# Fitting a nanobody to an Acinetobacter DUF2187 protein

How can a nanobody satisfy a surface that mixes exposed strand backbone, hydroxyl groups, charges and oily side chains? Covering hydrocarbon is generally favorable, but polar groups that lose their water need new partners. This site on a DUF2187 domain-containing protein from Acinetobacter poses both problems.

Target sequence: MELESTEDFLIGDTVVLDTAVLSATLKPFEGIYNVLEVYENTVCVLIELGTLTLNKKFVRHATVAELHAKRRLTEAEHAVAEVS

Starting nanobody: EVQLVESGGGVVQPGGSLRLSCAASGFTPHWYVTYWYRQAAGIERELIASIGRDGSTDYVDSVKGRFTISRDNSENTMYLQMNSLRAEDTGLYYCAKELDIVIDDSGRPRPELYWGQGTLVTVSS

Structure prediction before any mutation:
Amino acid sequence: MELESTEDFLIGDTVVLDTAVLSATLKPFEGIYNVLEVYENTVCVLIELGTLTLNKKFVRHATVAELHAKRRLTEAEHAVAEVS
Amino acid sequence: EVQLVESGGGVVQPGGSLRLSCAASGFTPHWYVTYWYRQAAGIERELIASIGRDGSTDYVDSVKGRFTISRDNSENTMYLQMNSLRAEDTGLYYCAKELDIVIDDSGRPRPELYWGQGTLVTVSS
Repeated sequence: MELESTEDFLIGDTVVLDTAVLSATLKPFEGIYNVLEVYENTVCVLIELGTLTLNKKFVRHATVAELHAKRRLTEAEHAVAEVS
Repeated sequence: EVQLVESGGGVVQPGGSLRLSCAASGFTPHWYVTYWYRQAAGIERELIASIGRDGSTDYVDSVKGRFTISRDNSENTMYLQMNSLRAEDTGLYYCAKELDIVIDDSGRPRPELYWGQGTLVTVSS
């Protein structure tokens, strides 16, 4: 039986913070981040001035478009990148 | 849970050596900047040594050439080798992990500083 909503994370993965969940808090964290630790329900990622630990539900893998842009993209920005 | 436990402190004569240990749990020490601080009676804690993610080290001038910070990744343990000890090195020694920001389930960010309880070094004749 497969559950659709949970991503698996590995140390070294490139991720963004998912503003679809808790957008007001996560909005300032616009970068691409590297996973340093993976715990049962949380991950720790490297940020510019230290580290950030948060629930996995607030995190997703960066897309190819985001890796090229070097930042989190909105749904609209992703749509433009795929059309072009 | 992040925890740091210092050990290896004791009484030593001037010119002597001690090796301090910092056992880490809840994190992998080589992925983080980690520090040694010391605190003499009546003064604020001072940073004395750091080791970065790439293994680079830095020291305050007063310990440079005498103290060496290192880590053993297989044991999740960090070390401070202290040589040529002087009376002014007397104090309580702490290891510390770099600042973490924790976002709790309600979405509130909280800065967390992680220190051990300290290990006492006394340099006296």

All structures here are predictions, and each effect on binding is computed from them, not measured. Numbering is sequential along each chain and follows no antibody scheme.

Initially, the binder's CDR1 loop lies near target E37, while CDR3 runs along the target strand containing T51 and T53. Each variant changes the working design, meaning the best binder so far, and is compared with it.

## 1. I101→L

What happens when this CDR3 isoleucine becomes its isomer, leucine?

Result: The modelled interaction gets weaker. I101 pairs its backbone with target T51 and T53 and rests against L52, whereas the variant cannot be placed reliably. Isoleucine branches at its β-carbon, which may favor the extended shape needed for pairing.

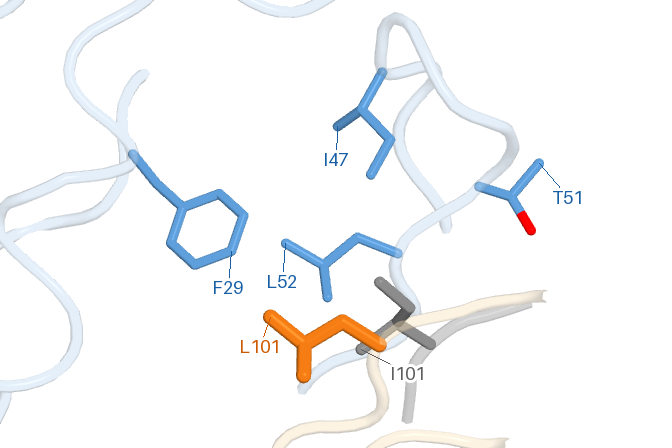
I101→L near target F29, I47, T51 and L52, with the old side chain gray, the new one orange and target residues blue. Each close-up shows one of several predicted models, with close polar atoms joined by dashes; the text follows the consensus of the predictions, so the two can differ.

## 2. D105→S

Can neutral serine replace this CDR3 aspartate?

Result: The change is expected to reduce affinity. D105 only grazes target N55, and the variant's position is uncertain, so the contacts do not explain the loss.

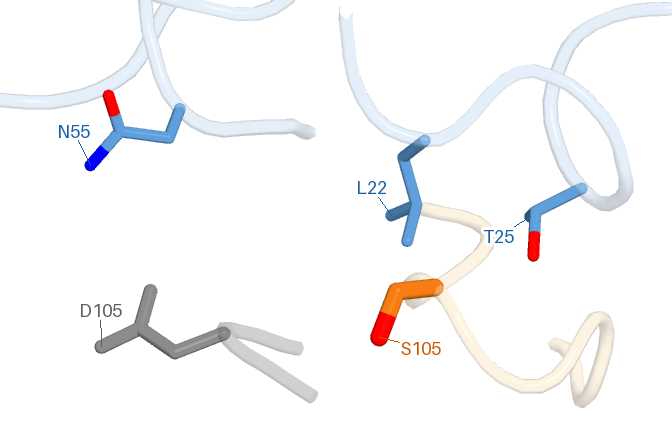
D105→S laid onto the earlier pose, near target L22, T25 and N55.

## 3. I101→S

How does a small, polar side chain fare at position 101?

Result: It is predicted to be harmful. No dependable binding arrangement emerges. Serine lacks both the hydrocarbon that meets target L52 and the β-branch that may support backbone pairing.

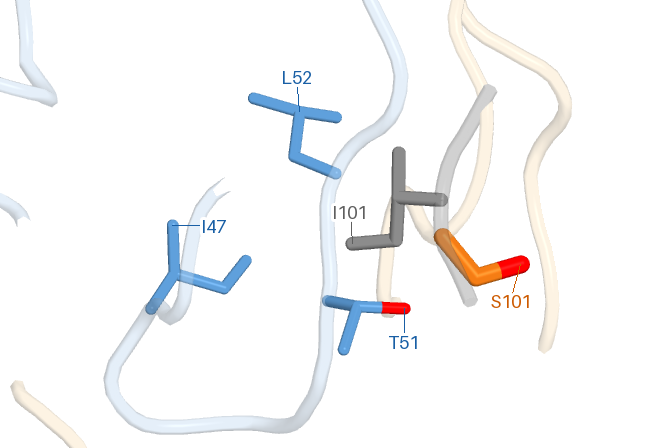
I101→S beside target I47, T51 and L52.

## 4. Y32→H

What follows from giving CDR1 a smaller aromatic ring?

Result: The modelled interaction gets much stronger, and H32 joins the working design. Y32 lies against target L36, E37 and T51 and hydrogen-bonds to E37; histidine retains just the bond. Binder L99 gains a hydrogen bond to target T51 and binder I101 reaches target I47, while binder G26 and D100 each lose a hydrogen bond. The smaller ring may let CDR3 settle more favorably.

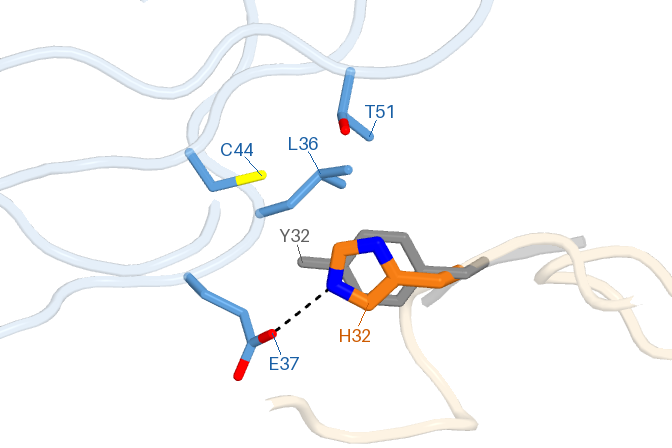
Y32→H among target L36, E37, C44 and T51.

## 5. W31→Y

Does exchanging the neighboring tryptophan for tyrosine matter?

Result: The change is predicted to be harmless but no improvement, so W31 stays. Either ring touches target I11 and E37, which probably accounts for the tie.

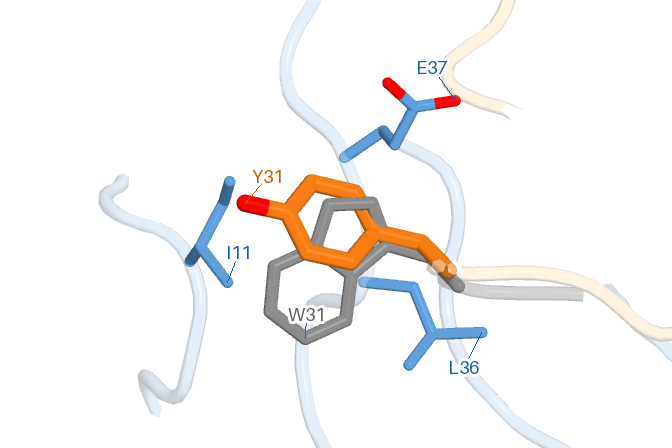
W31→Y beside target I11, L36 and E37.

## 6. F27→N

What if this CDR1 phenylalanine becomes a polar asparagine?

Result: Predicted affinity falls sharply. F27 makes only glancing contact with target E37 and Y39, yet the variant has no trustworthy placement. The ring may support the loop's own shape.

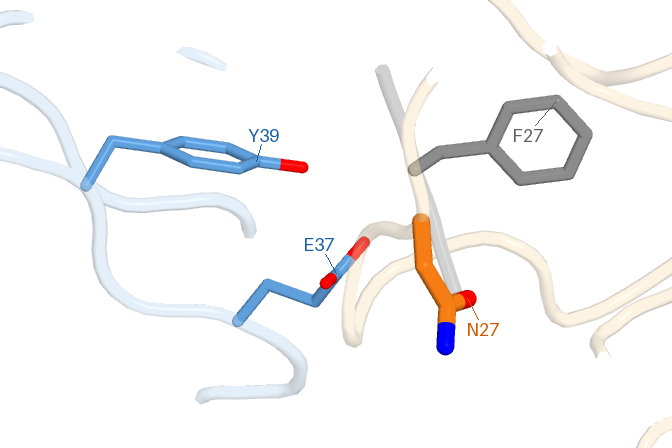
F27→N laid onto the earlier pose, near target E37 and Y39.

## 7. W31→R

How does flexible, positive arginine compare with tryptophan at position 31?

Result: It is superior by the score and is carried forward. W31 touches target I11 and E37, while R31 keeps the I11 contact. Its charge may suit the acidic neighborhood, although no salt bridge appears.

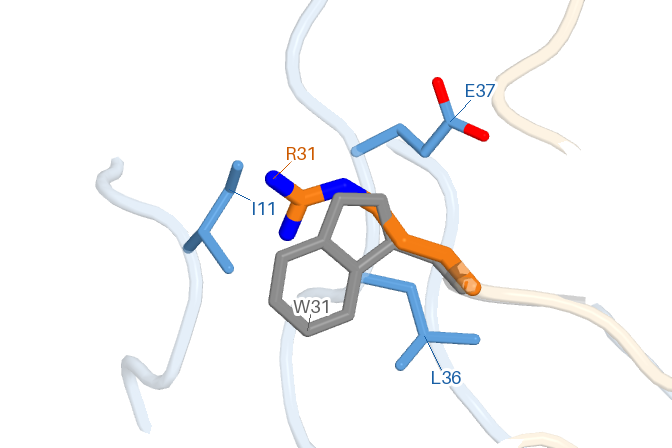
W31→R beside target I11, L36 and E37.

## 8. H30→G

What does removing this CDR1 side chain do?

Result: The modelled interaction gets much weaker. Neither residue contacts the target consistently, but binder R31, H32 and E98 lose contacts with target I11, E37 and G50, respectively. Glycine's flexibility may unsettle the loop.

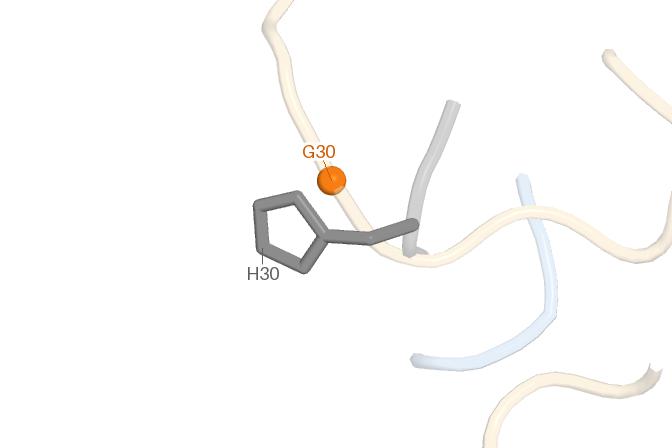
H30→G with the old binder laid onto the new pose and no target residue close enough to draw.

## 9. G107→Y

Is tyrosine a suitable substitute for this CDR3 glycine?

Result: It is predicted to be very harmful. The G107 backbone hydrogen-bonds to target S23 and T25, and the variant cannot be positioned with confidence. A large ring may crowd this spot or disfavor a bend that glycine allows.

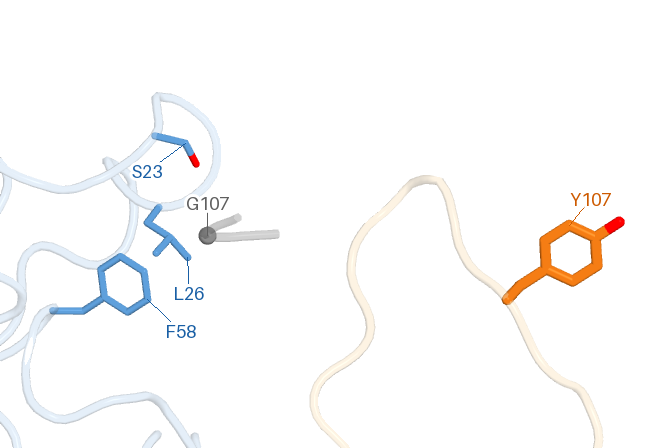
G107→Y laid onto the earlier pose, near target S23, L26 and F58.

## 10. P29→I and P109→I

What happens when prolines in CDR1 and CDR3 both become isoleucine?

Result: The pair is expected to enhance affinity, and both enter the working design. Position 29 has no consistent target contact before or after. I109 sits against target T25, which P109 only brushes. Binder I103 gains target T25 and F29, and binder D105 forms a salt bridge with target K57, while contacts with target S23, G50 and F58 disappear. CDR3 may be seated better, but neither change can be credited alone.

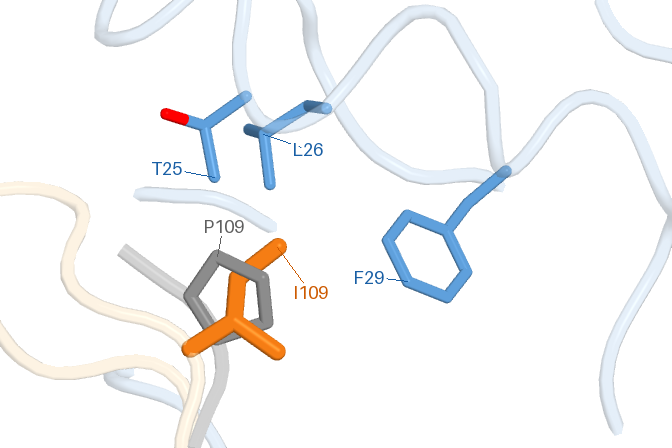
P109→I beside target T25, L26 and F29.

## 11. D100→W

How does a broad aromatic surface compare with aspartate in CDR3?

Result: It is far inferior by the score. D100 hydrogen-bonds to target T51 and T53, and the variant yields no reliable complex. Tryptophan cannot accept bonds from threonine hydroxyls as a carboxylate can, and it may also be too bulky.

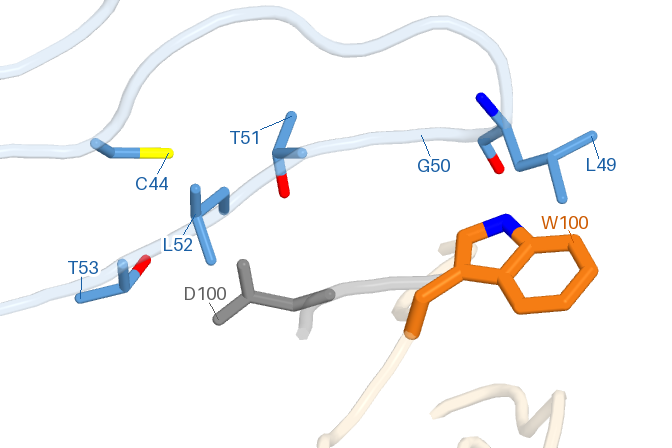
D100→W laid onto the earlier pose, near target T51, L52 and T53.

## 12. H32→R

What if arginine at position 32 faces acidic target E37?

Result: A large drop in affinity is predicted. H32 touches and hydrogen-bonds to E37. R32 forms a salt bridge with it, bonds to target Y39 and meets T51, but binder I103 loses target L26. Like tyrosine, this longer residue reaches T51 and may disturb CDR3 despite its attractive local contacts.

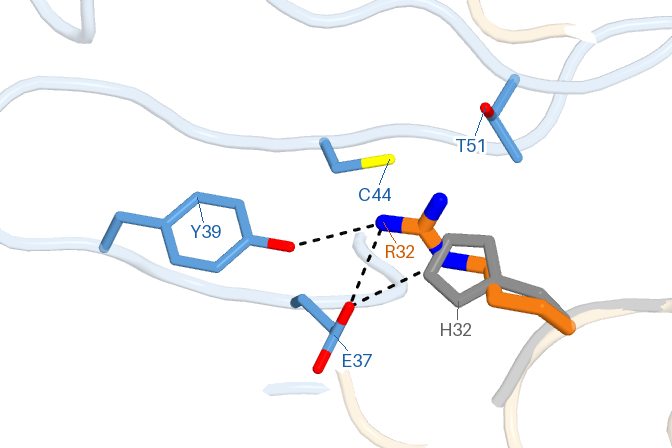
H32→R among target E37, Y39, C44 and T51.

## 13. D100→Y and G107→M

How does CDR3 respond to two larger side chains at once?

Result: The modelled interaction weakens greatly. Binder D100 bonds to target T51 and T53, and binder G107 to target T25; the variant's arrangement is unresolved. Either change could be responsible, given the earlier results with bulky residues at both positions.

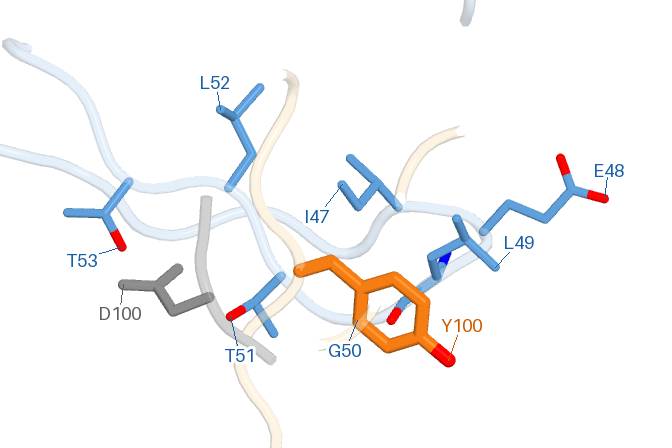
D100→Y laid onto the earlier pose, near target I47, T51, L52 and T53.

## 14. L99→T

Can threonine stand in for this CDR3 leucine?

Result: The change is expected to reduce affinity. L99 shares a backbone hydrogen bond with target T51, whereas T99 merely skims G50 and T51. Binder D100 gains contacts, but binder I101 and I103 lose target I47 and L26, suggesting that the paired strand shifts.

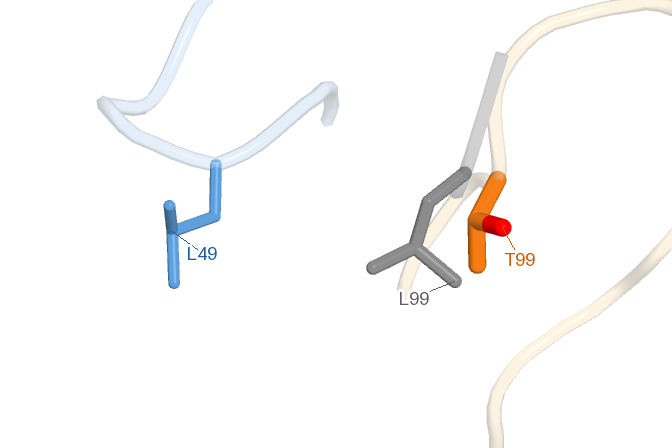
L99→T beside target L49.

## 15. I101→T

What does threonine do at position 101?

Result: Predicted affinity is about unchanged, and I101 stays. T101 preserves the pairing with target T51 and T53 and the L52 contact, though it misses I47. Unlike leucine and serine, it shares isoleucine's β-branch. Shape may therefore matter most here, although those variants come from an earlier working design.

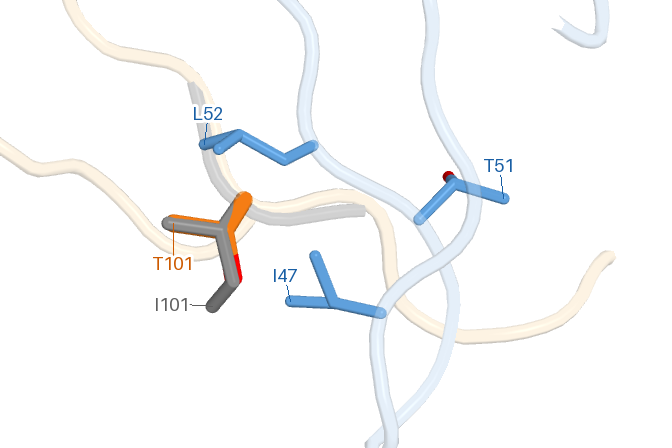
I101→T beside target I47, T51 and L52.

## 16. V102→I

Does an extra carbon at the next CDR3 position make a difference?

Result: The change is predicted to be neutral and is not kept. Both residues have only marginal contact with target T53, so the added carbon seems to find little to do.

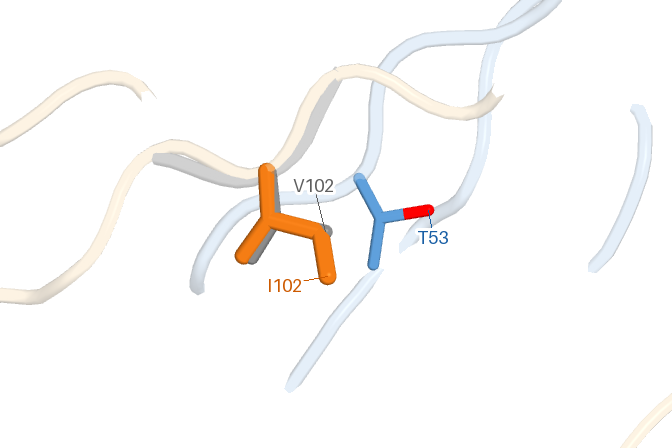
V102→I beside target T53.

## 17. I103→P

What happens when proline constrains this part of CDR3?

Result: The variant is far inferior by the score. I103 nestles among target T25, L26, F29, L52 and L54 and pairs its backbone with T53. The variant lacks a credible placement, plausibly because proline has no backbone NH, distorts strands and has less reach.

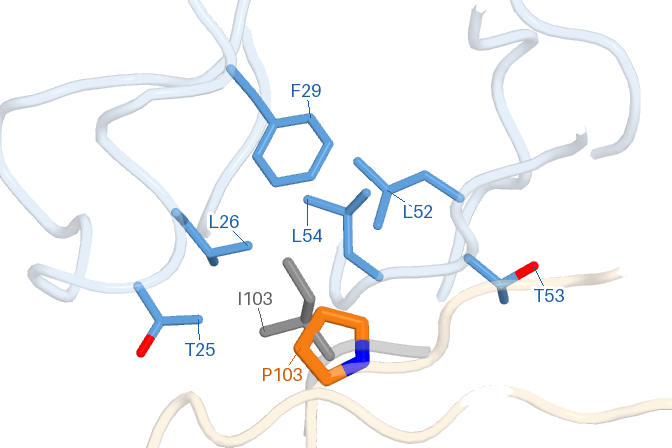
I103→P among target T25, L26, F29, L52, T53 and L54.

## 18. G107→Y and I109→P

How does tyrosine at 107 fare when proline returns to 109?

Result: The pair is expected to reduce affinity greatly. Both positions keep their contacts with target T25, and Y107 adds target L22 and F58. Despite further gains elsewhere, binder I101 and I103 lose target I47 and F29. The ring may displace the loop, though this variant does not separate the two changes.

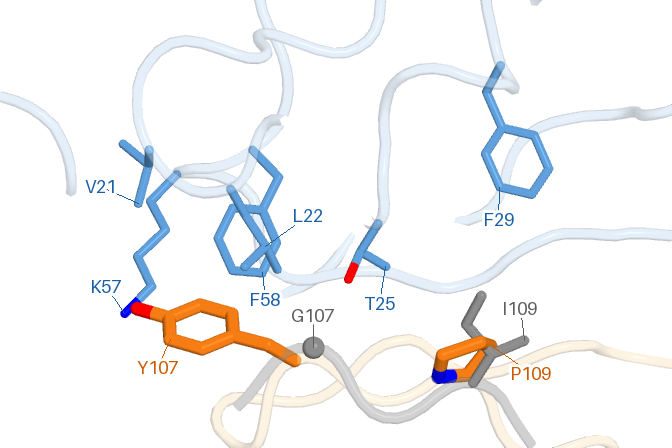
G107→Y and I109→P near target L22, T25, F29 and F58.

## What this target wants

The best design overall carries P29→I, W31→R, Y32→H and P109→I. Its modelled interaction is far stronger than that of the starting nanobody, and its interface is predicted with confidence.

Final sequence: EVQLVESGGGVVQPGGSLRLSCAASGFTIHRHVTYWYRQAAGIERELIASIGRDGSTDYVDSVKGRFTISRDNSENTMYLQMNSLRAEDTGLYYCAKELDIVIDDSGRIRPELYWGQGTLVTVSS

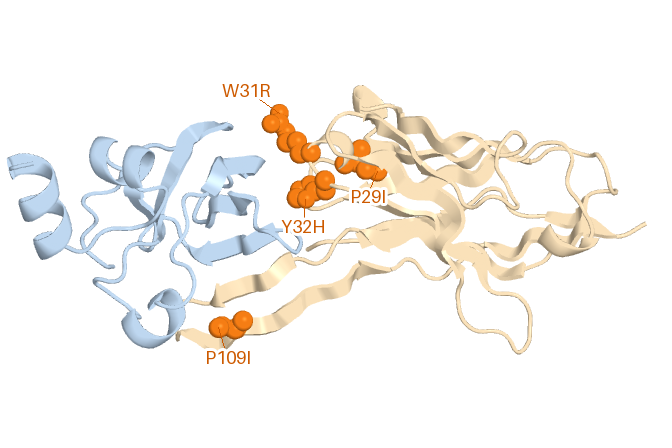
The final complex, with the target pale blue, the binder pale orange and side chains that differ from the start as orange spheres.

The predictions favor a CDR3 whose L99, I101 and I103 backbones pair with the target strand at T51 and T53. They prefer aspartate at 100 for those threonines, a β-branched residue at 101, and isoleucine at 103 for the oily patch between the target's helix and strand. Farther along, binder D105 meets target K57, while binder G107 and I109 fit against target T25.

In CDR1, they favor compact histidine at 32 facing target E37, and arginine at 31 beside target I11. They also favor retaining binder F27 and H30, despite their scant direct contact. The changes they disfavor include added bulk at 32, 100 or 107, threonine at 99, leucine or serine at 101, proline at 103 and serine at 105.